# Tuning an antibody Fv against a GIY-YIG domain protein

The starting design is an antibody Fv modelled against a GIY-YIG domain-containing protein from Bacillota. Its heavy chain (HC) rests mostly on the target's helices, while its light chain (LC) meets a short loop and the start of a helix.

Target: MRIFFFLGASGLFYVYIVECKDGTLYTGWTVDIEKRLTAHNRGKGAKYTRSRFPVVLKYLEQVASKPEAFQREYSIKQLTREQKYQLIAQSKSDQLT

Starting design: VH: QVQLQESGPGLVKPSETLSLTCTVSGFLVIGDDWHWVRQAPGKGLEWLGVILLGGSTSYNTPFTSRLTISVDTSKNQFSLKLSSVTAADTAVYYCARLGAPYNAHWGQGTLVTVSS VL: EIVLTQSPDFQSVTPKEKVTITCRASQSVESALHWYQQKPDQSPKLLIKHAPQLASGIPSRFSGSGSGTDFTLTINSLEAEDAATYYCQQIYTLPYTFGQGTKLEIK

Computed backbone of the complex, before any changes:
């Protein structure tokens, strides 16, 4: 789906972390977080998550372009499991405020 | 709120290494990408480089042989080292959080003069 | 290597006038373009993010428009305090780059 009027400026891109059924973490990006989570939880998501659903959203950030989403996803994937949980904890603290 | 503050010597001799540290408060340094930008007196803004979330670095082409950016998670700091400086490296140096979807954050800047 | 070219380099303006500053990118940056205001001896201050979004706390007389390669910063009804140098910046891809700056003075 393409929306013409400046919707790129509205932050249509999401980078996220989900926790899988087996407790492992999966990082991805999407233009529609609700549809993406639904796909994961129907076993129609990524190859990694197909045998590990249901998943729970743990981290979400919004960026304004596809290259930004790719760079952020790549950077988050470089983190260790412990570092990903530190990122998650920090984002939850920000949400409470 | 997120705050950034540069620290380091304001005077560096030619051929030596310029070394600066940015202290981050209100946000864990492991949680984002951290940038260095400089501005020579009377000139525009020049992006130097970044340490990305995850530890990878990317440097502007003129600085690839002289610039090192690193992070110290125990002190919540990131740092810049610029080797073999000349008078052309005299500038105000800023640490910054750039590329964030909602806000950019800049330190106050610190003048570094390269002079004998 | 995305080059940003601002126009004009310098403009002397009368208070209450409308001012436009342009930024042209050498290739598309989609909407990943910021505008900053910088006053002497101060850090850059974010005005517009991911054009056209107004940054928090910025007066509504500032607005941004454009996407792709052509962007405009507009100041409606210029105030004396708006005398500053203005920079565009792309955050589309590394290396990040800035425009050369546009200096506004008050007549």
């Amino acid at each position: 789906m393409r929306i013409f009027f400046f919707l790129g400026a509205s932050g249509l891109f999401y980078v996220y972390i989900v926790e899988c059924k087996d407790g492992t973490l999966y990082t991805g990006w999407t233009v529609d977080i609700e549809k993406r989570l639904t796909a994961h939880n129907r076993g129609k998501g990524a190859k990694y998550t197909r045998s590990r659903f249901p998943v729970v959203l743990k981290y979400l950030e919004q960026v304004a372009s596809k290259p930004e989403a790719f760079q952020r996803e790549y950077s988050i994937k470089q983190l260790t499991r412990e570092q990903k949980y530190q990122l998650i904890a920090q984002s939850k603290s920000d949400q409470l405020t | 709120q997120v705050q950034l503050q540069e620290s380091g010597p304001g005077l560096v001799k030619p051929s030596e290494t310029l070394s600066l540290t940015c202290t981050v408060s209100g946000f864990l340094v492991i949680g984002d990408d951290w940038h260095w930008v400089r501005q020579a007196p009377g000139k525009g803004l020049e992006w130097l480089g970044v340490i990305l979330l995850g530890g990878s670095t990317s440097y502007n082409t003129p600085f690839t042989s002289r610039l090192t950016i690193s992070v110290d998670t125990s002190k919540n700091q990131f740092s810049l080292k610029l080797s073999s400086v000349t008078a052309a490296d005299t500038a105000v140096y800023y640490c910054a959080r750039l590329g964030a979807p909602y806000n950019a954050h800049w330190g106050q800047g610190t003048l570094v003069t390269v002079s004998s | 290597e995305i080059v940003l070219t601002q126009s004009p380099d310098f403009q002397s303006v009368t208070p209450k006038e409308k001012v436009t500053i342009t930024c042209r990118a050498s290739q598309s940056v989609e909407s990943a373009l910021h505008w900053y205001q910088q006053k002497p001896d101060q850090s850059p201050k974010l005005l517009i993010k991911h054009a056209p979004q107004l940054a928090s706390g910025i007066p509504s007389r500032f607005s941004g428009s454009g996407s792709g390669t052509d962007f405009t910063l507009t100041i409606n009804s210029l105030e004396a305090e708006d005398a500053a140098t203005y920079y565009c910046q792309q955050i589309y891809t590394l290396p990040y780059t800035f425009g050369q700056g546009t200096k506004l003075e008050i007549k």

Numbering is sequential along each chain, and binder residues carry an HC or LC prefix. HC Asp32 and HC Asp33 form salt bridges with target Arg72. HC Phe27, HC Leu28 and HC Ile30 lie along target Gln86 and Gln90, and HC Leu53 covers target Ser75, Ile76 and Leu79. HC Pro101 meets target Gln62, and the light chain spans target Ala64 to Glu68.

All the structures and binding calls here come from computation, not measurement. Each mutant is built on the best design so far, the incumbent, and compared with it.

## 1. What's the binding verdict on HC G54I, LC S31Q and LC A32L?

Unfavorable: predicted binding is far weaker. HC Gly54 and LC Ala32 only graze the target in the incumbent, and LC Ser31 makes no steady contact. Larger side chains may crowd the interface, but the mutant has no reliable pose to confirm that.

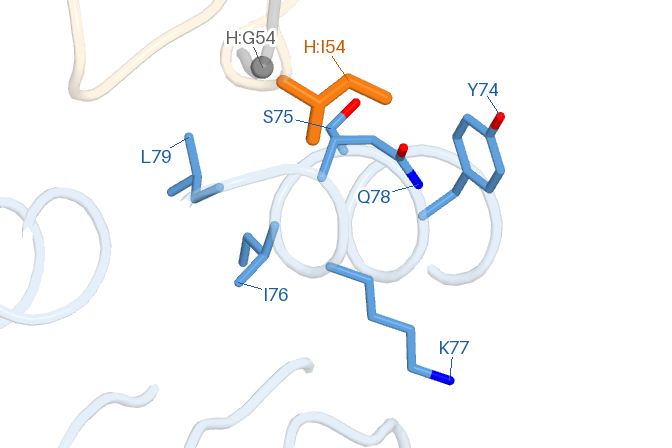
HC G54I laid onto the earlier pose near target Ser75, Gln78 and Leu79, with the old residue gray, the new one orange and the target blue. Only one of the repeated predictions is pictured each time, with dashes for its possible hydrogen bonds; the text follows the consensus of the predictions, so the two can differ.

## 2. Should HC F27L, HC I30L and LC Y92K be considered a gain-of-binding combination?

No, it is predicted to lose much of its binding. In the incumbent, HC Phe27 touches target Gln90, HC Ile30 touches target Gln86, and LC Tyr92 lies against target Ser65 and Pro67. Removing two aromatic rings may cost packing surface, though the mutant's placement is too uncertain to tell.

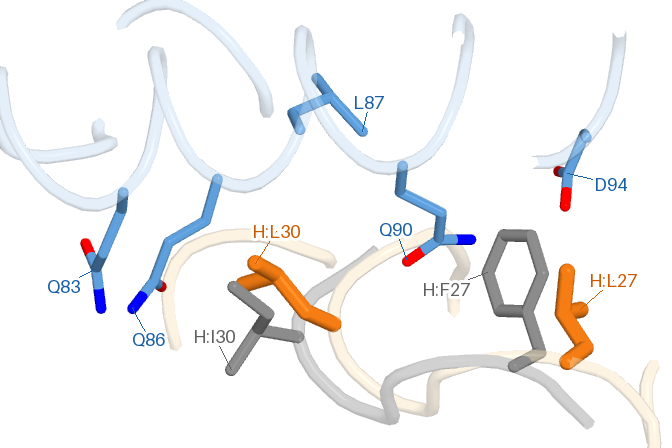
HC I30L and HC F27L beside target Gln86, Leu87 and Gln90.

## 3. If we swap in HC L53F and LC A51F, does the binder hold on any differently?

Yes, its modelled hold is far worse. HC Leu53 normally nestles against target Ser75, Ile76 and Leu79, while LC Ala51 has no consistent partner. A rigid ring might fit poorly at either site, but no dependable pose emerges.

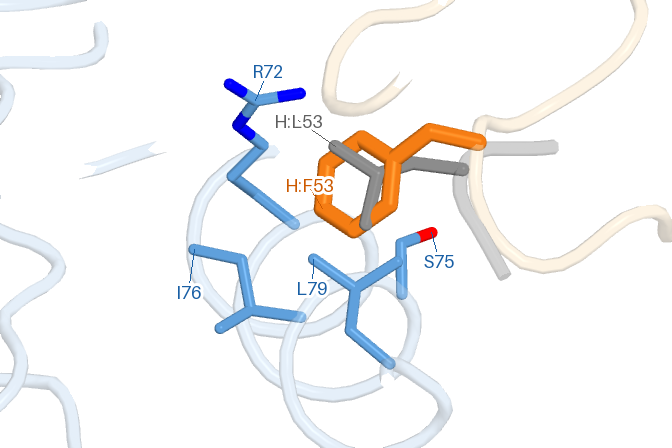
HC L53F with target Ser75, Ile76 and Leu79.

## 4. If the binder carried HC I30T, HC L52Y and HC L53Q, would binding get stronger?

No, it is expected to weaken sharply. Two greasy contact residues turn polar, and HC Leu52, which skims target Gln71 and Ser75, grows. Poorer hydrophobic packing is plausible, but the new contacts cannot be read with confidence.

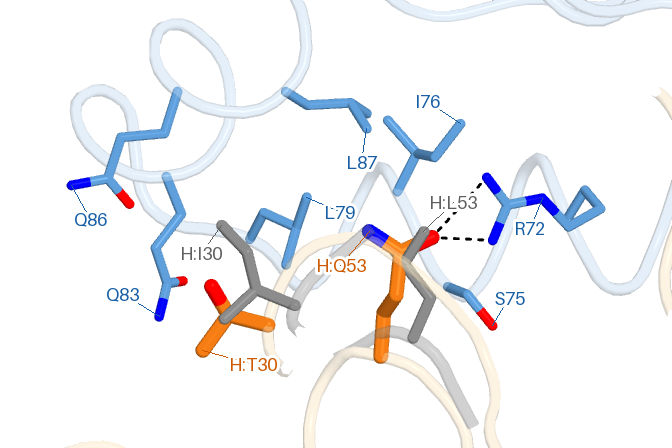
HC L53Q and HC I30T with target Ser75, Leu79 and Gln86.

## 5. HC L53M, HC P101D and LC I91D: keep or toss, binding-wise?

Toss; computed binding worsens greatly. Methionine keeps HC position 53 hydrophobic, while aspartates replace residues resting on target Gln62 and Glu68. LC Asp91 could repel that glutamate, although there is no trustworthy pose in which to check.

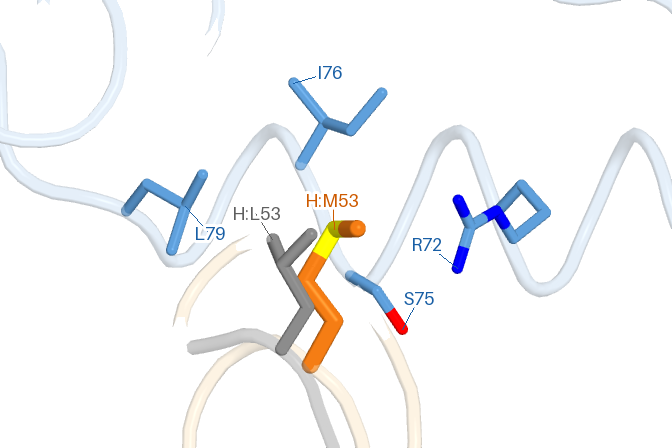
HC L53M among target Arg72, Ser75, Ile76 and Leu79.

## 6. What's the verdict on HC F27Y, HC L53H and HC G99A?

Unfavorable: much weaker predicted binding. The ring on target Gln90 gains a hydroxyl, a polar histidine replaces the leucine on target Ile76 and Leu79, and HC Gly99, with no steady contact, gains a methyl. With no settled pose, the cause stays open.

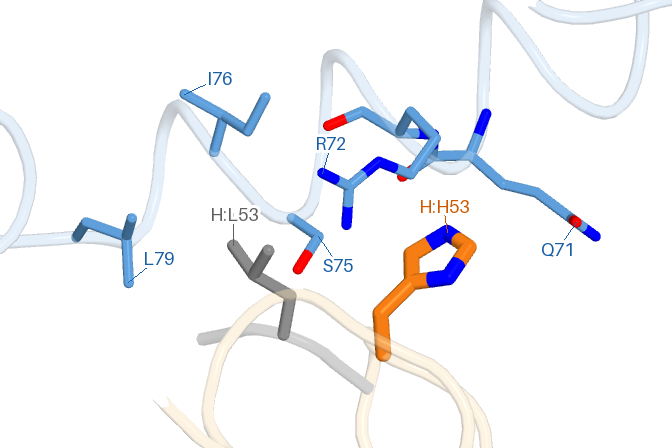
HC L53H near target Gln71, Ser75 and Leu79.

## 7. Do HC L53Q, HC G99Y and LC A32Y make a gain-of-binding mutant?

No, modelled binding falls steeply, and the starting design remains the incumbent. HC position 53 again loses its hydrophobic side chain, and tyrosines replace two tiny residues with little or no target contact. Either polarity or crowding could be responsible, as the mutant cannot be placed reliably.

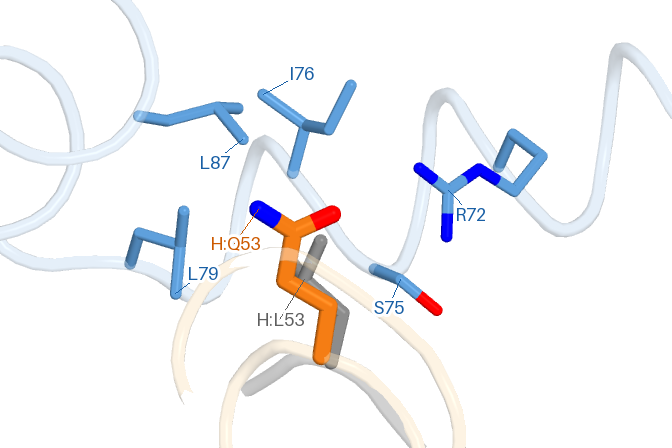
HC L53Q laid onto the earlier pose beside target Ser75, Ile76 and Leu79.

## 8. With HC P101S and LC I91S swapped in, does the binder's hold change?

Yes, it is predicted to hold on better, and this mutant becomes the incumbent. LC Ile91 simply rested against target Glu68, whereas LC Ser91 hydrogen-bonds to it, a hydroxyl being a natural partner for a carboxylate. HC Ser101 gives up proline's packing on target Gln62 and only brushes target Glu61.

Elsewhere, HC Ile30 reaches target Gln83, and LC Glu30 gains contact with target Ser65 and a hydrogen bond to the backbone of target Lys66. The new serine bond is an attractive explanation, but neither mutation is tested alone.

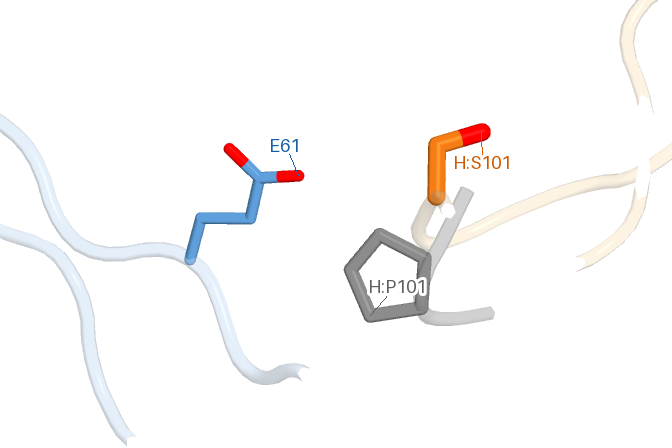
HC P101S near target Glu61, with the old binder laid onto the new pose.

## 9. Would HC G31N, LC E30I and LC S31Y strengthen binding?

No, predicted binding weakens greatly, and the pose shifts. HC Asn31 settles against target Leu87 and Gln90, which glycine hardly reached. However, LC Ile30 loses the hydrogen bond to target Lys66, and LC Tyr31 loses the backbone-to-backbone bond that the incumbent's LC Ser31 makes with target Ala64. Those bonds may help anchor the light chain.

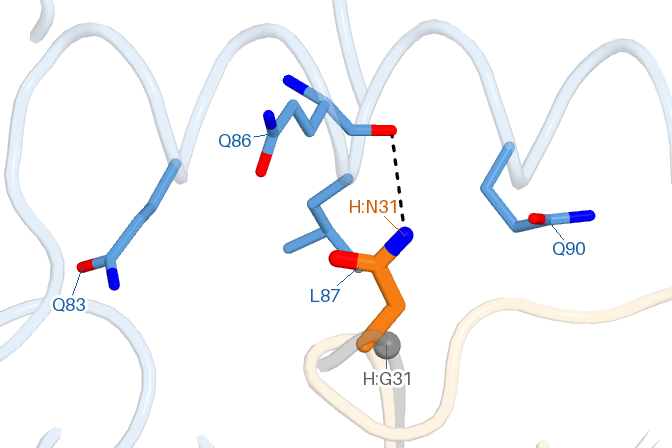
HC G31N with target Gln86, Leu87 and Gln90.

## 10. HC L53I, HC A100P and LC V29I: keep or toss?

Either; computed binding is about the same, so the incumbent stays. HC Ile53 retains leucine's packing and adds target Arg72, but drops the backbone hydrogen bond to target Ser75. HC Pro100 presses on target Val63 and Arg72, where alanine made only glancing contacts, and LC Ile29 loses a faint touch on target Ser65. The gains and losses may cancel.

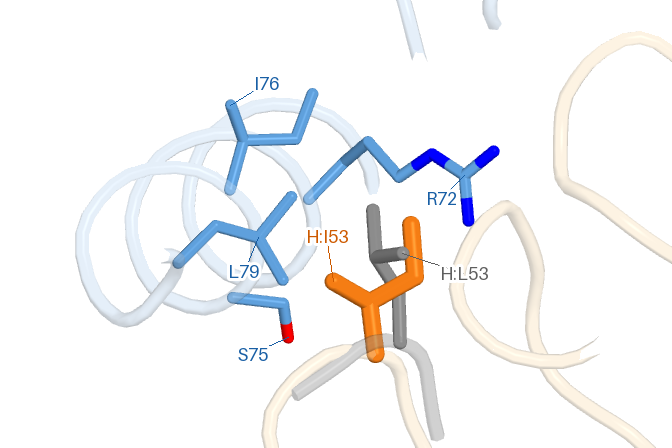
HC L53I against target Arg72, Ser75, Ile76 and Leu79.

## 11. What's the binding verdict on HC G31D, LC S31Y and LC H50L?

Unfavorable: weaker predicted binding. HC Asp31 hydrogen-bonds to target Gln86 and packs along its helix, and LC Leu50 touches target Gln62 and Ala64. But LC Tyr31 trades the backbone bond with target Ala64 for contact with target Gly11, and LC Glu30 lets go of target Ser65 and Lys66.

New contacts elsewhere apparently fail to compensate. Both mutants carrying LC Tyr31 lose the same two hydrogen bonds, which casts suspicion on that ring.

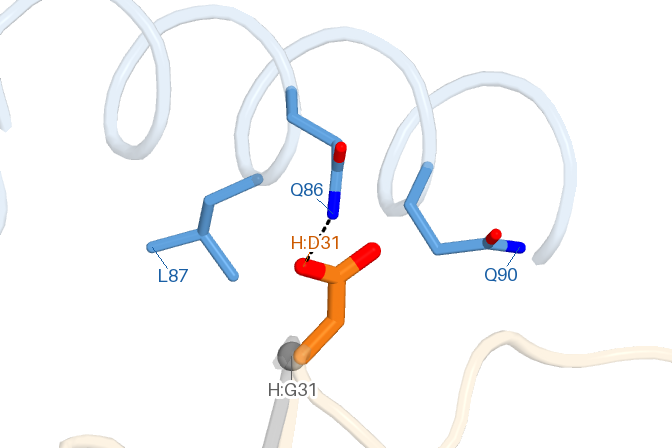
HC G31D beside target Gln86, Leu87 and Gln90.

## 12. Should HC G31L, HC L53I and LC S31L be considered a gain-of-binding combination?

Yes, the predicted gain is large, and all three mutations pass into the new incumbent. Where glycine offered almost nothing, HC Leu31 packs against target Leu79, Gln83, Gln86 and Leu87, a patch whose two leucines should suit a greasy partner. HC Ile53 stays on target Ser75 and Leu79, though without the old backbone bond.

LC Leu31 preserves the backbone bond to target Ala64 while adding packing on target Gly11, Leu12 and Ala64. HC Ser101 and LC His50 also gain hydrogen bonds to target Gln62. Since HC L53I was part of a neutral mutant earlier, the two new leucines are the likelier contributors.

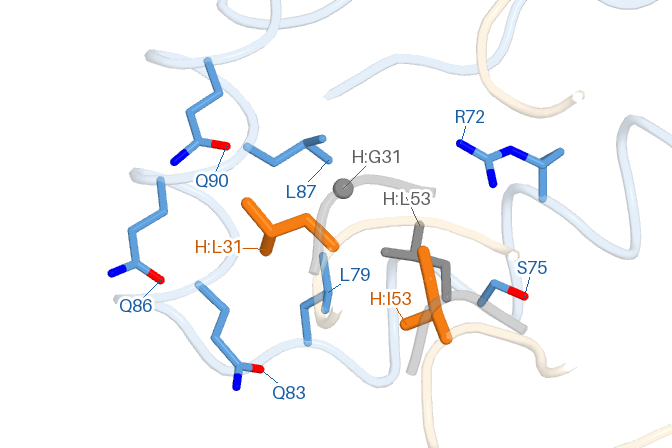
HC L53I and HC G31L with target Ser75, Leu79, Gln83 and Leu87.

## 13. If we swap in HC L31N and HC I53L, does the binder hold on any differently?

Yes, its modelled hold loosens. HC Leu53 recovers its backbone bond to target Ser75, but HC Asn31 touches only target Leu87 and Gln90, and HC Leu28 loses its packing. Leucine and isoleucine seemed comparable at HC position 53, so losing HC Leu31 is the probable cause.

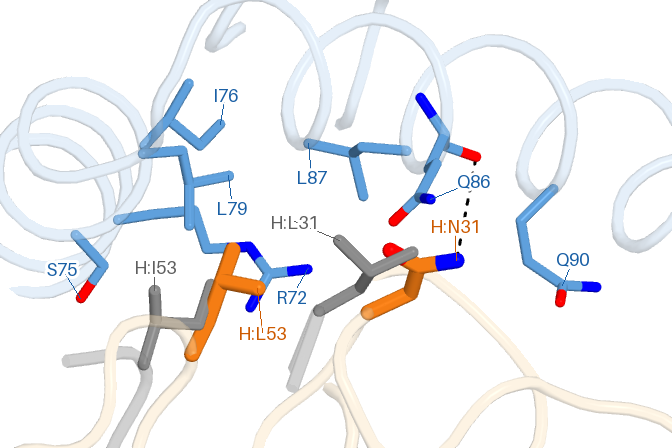
HC L31N and HC I53L with target Ser75, Leu79, Leu87 and Gln90.

## 14. If the binder carried HC F27H, HC S101K and LC H50Y, would binding get stronger?

No, it is expected to be far weaker. HC His27 still meets target Gln90, but HC Lys101 abandons the bond to target Gln62's backbone and leans on target Tyr59. LC Tyr50 bonds to that backbone, whereas histidine bonded to the side chain. HC Leu28 and LC Glu30 also lose their hydrogen bonds, suggesting that bulk near target Gln62 unsettles both chains.

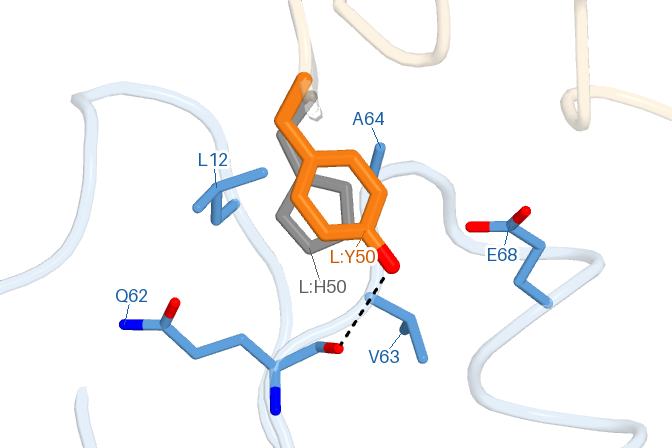
LC H50Y among target Leu12, Gln62, Val63 and Ala64.

## 15. HC F27Y, HC L28Q and LC S91E: keep or toss, binding-wise?

Toss; predicted binding is much worse. HC Tyr27 stays on target Gln90, and HC Gln28 keeps its backbone bond there but sheds leucine's packing. LC Glu91 replaces the hydrogen bond to target Glu68 with a nearby like charge. Repulsion would also fit the earlier LC I91D result, though neither acid is tested alone.

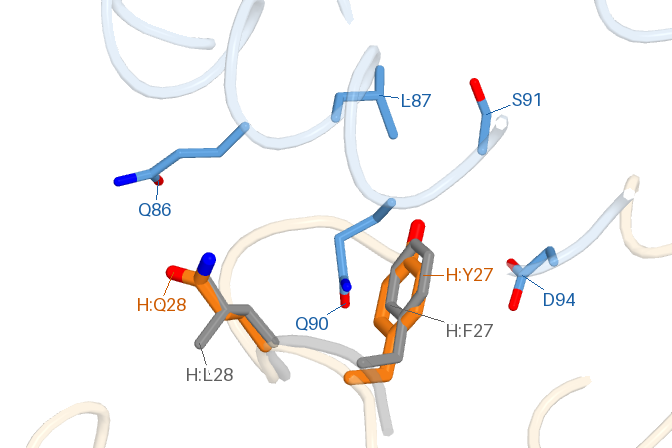
HC L28Q and HC F27Y near target Gln86, Gln90 and Asp94.

## What this target wants from a binder

The best design is mutant 12, predicted to bind far better than the start, with a confidently modelled interface. It carries HC G31L, HC L53I, HC P101S, LC S31L and LC I91S.

Final design: VH: QVQLQESGPGLVKPSETLSLTCTVSGFLVILDDWHWVRQAPGKGLEWLGVILIGGSTSYNTPFTSRLTISVDTSKNQFSLKLSSVTAADTAVYYCARLGASYNAHWGQGTLVTVSS VL: EIVLTQSPDFQSVTPKEKVTITCRASQSVELALHWYQQKPDQSPKLLIKHAPQLASGIPSRFSGSGSGTDFTLTINSLEAEDAATYYCQQSYTLPYTFGQGTKLEIK

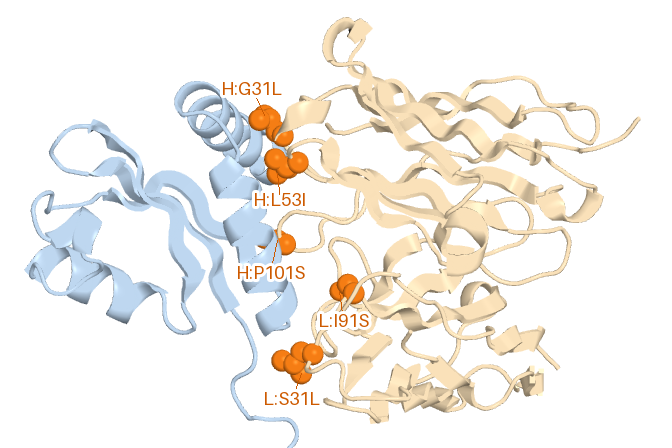
The final complex, with the target pale blue, the binder pale orange and side chains that differ from the start as orange spheres.

On the helical face, the predictions favor aliphatic side chains: leucine at HC 31 against target Leu79 and Leu87, leucine or isoleucine at HC 53, and HC Leu28 alongside HC Phe27 at target Gln90. HC Asp32 and HC Asp33 pair with target Arg72 in both the starting and final designs, though no mutation tests them.

Around the target's strand and short loop, the predictions favor small hydrogen-bonding residues, with serine at LC 91 for target Glu68 and at HC 101 for target Gln62. LC His50, LC Glu30 and LC Leu31 add packing and hydrogen bonds along target Gln62 to Lys66, and LC Tyr92 covers target Pro67.

The predictions argue against acids at LC 91, polar or aromatic residues at HC 53, tyrosine at LC 31, bulk at LC 32 and charge at HC 101. Each of these warnings is inferred from mutants carrying several mutations at once.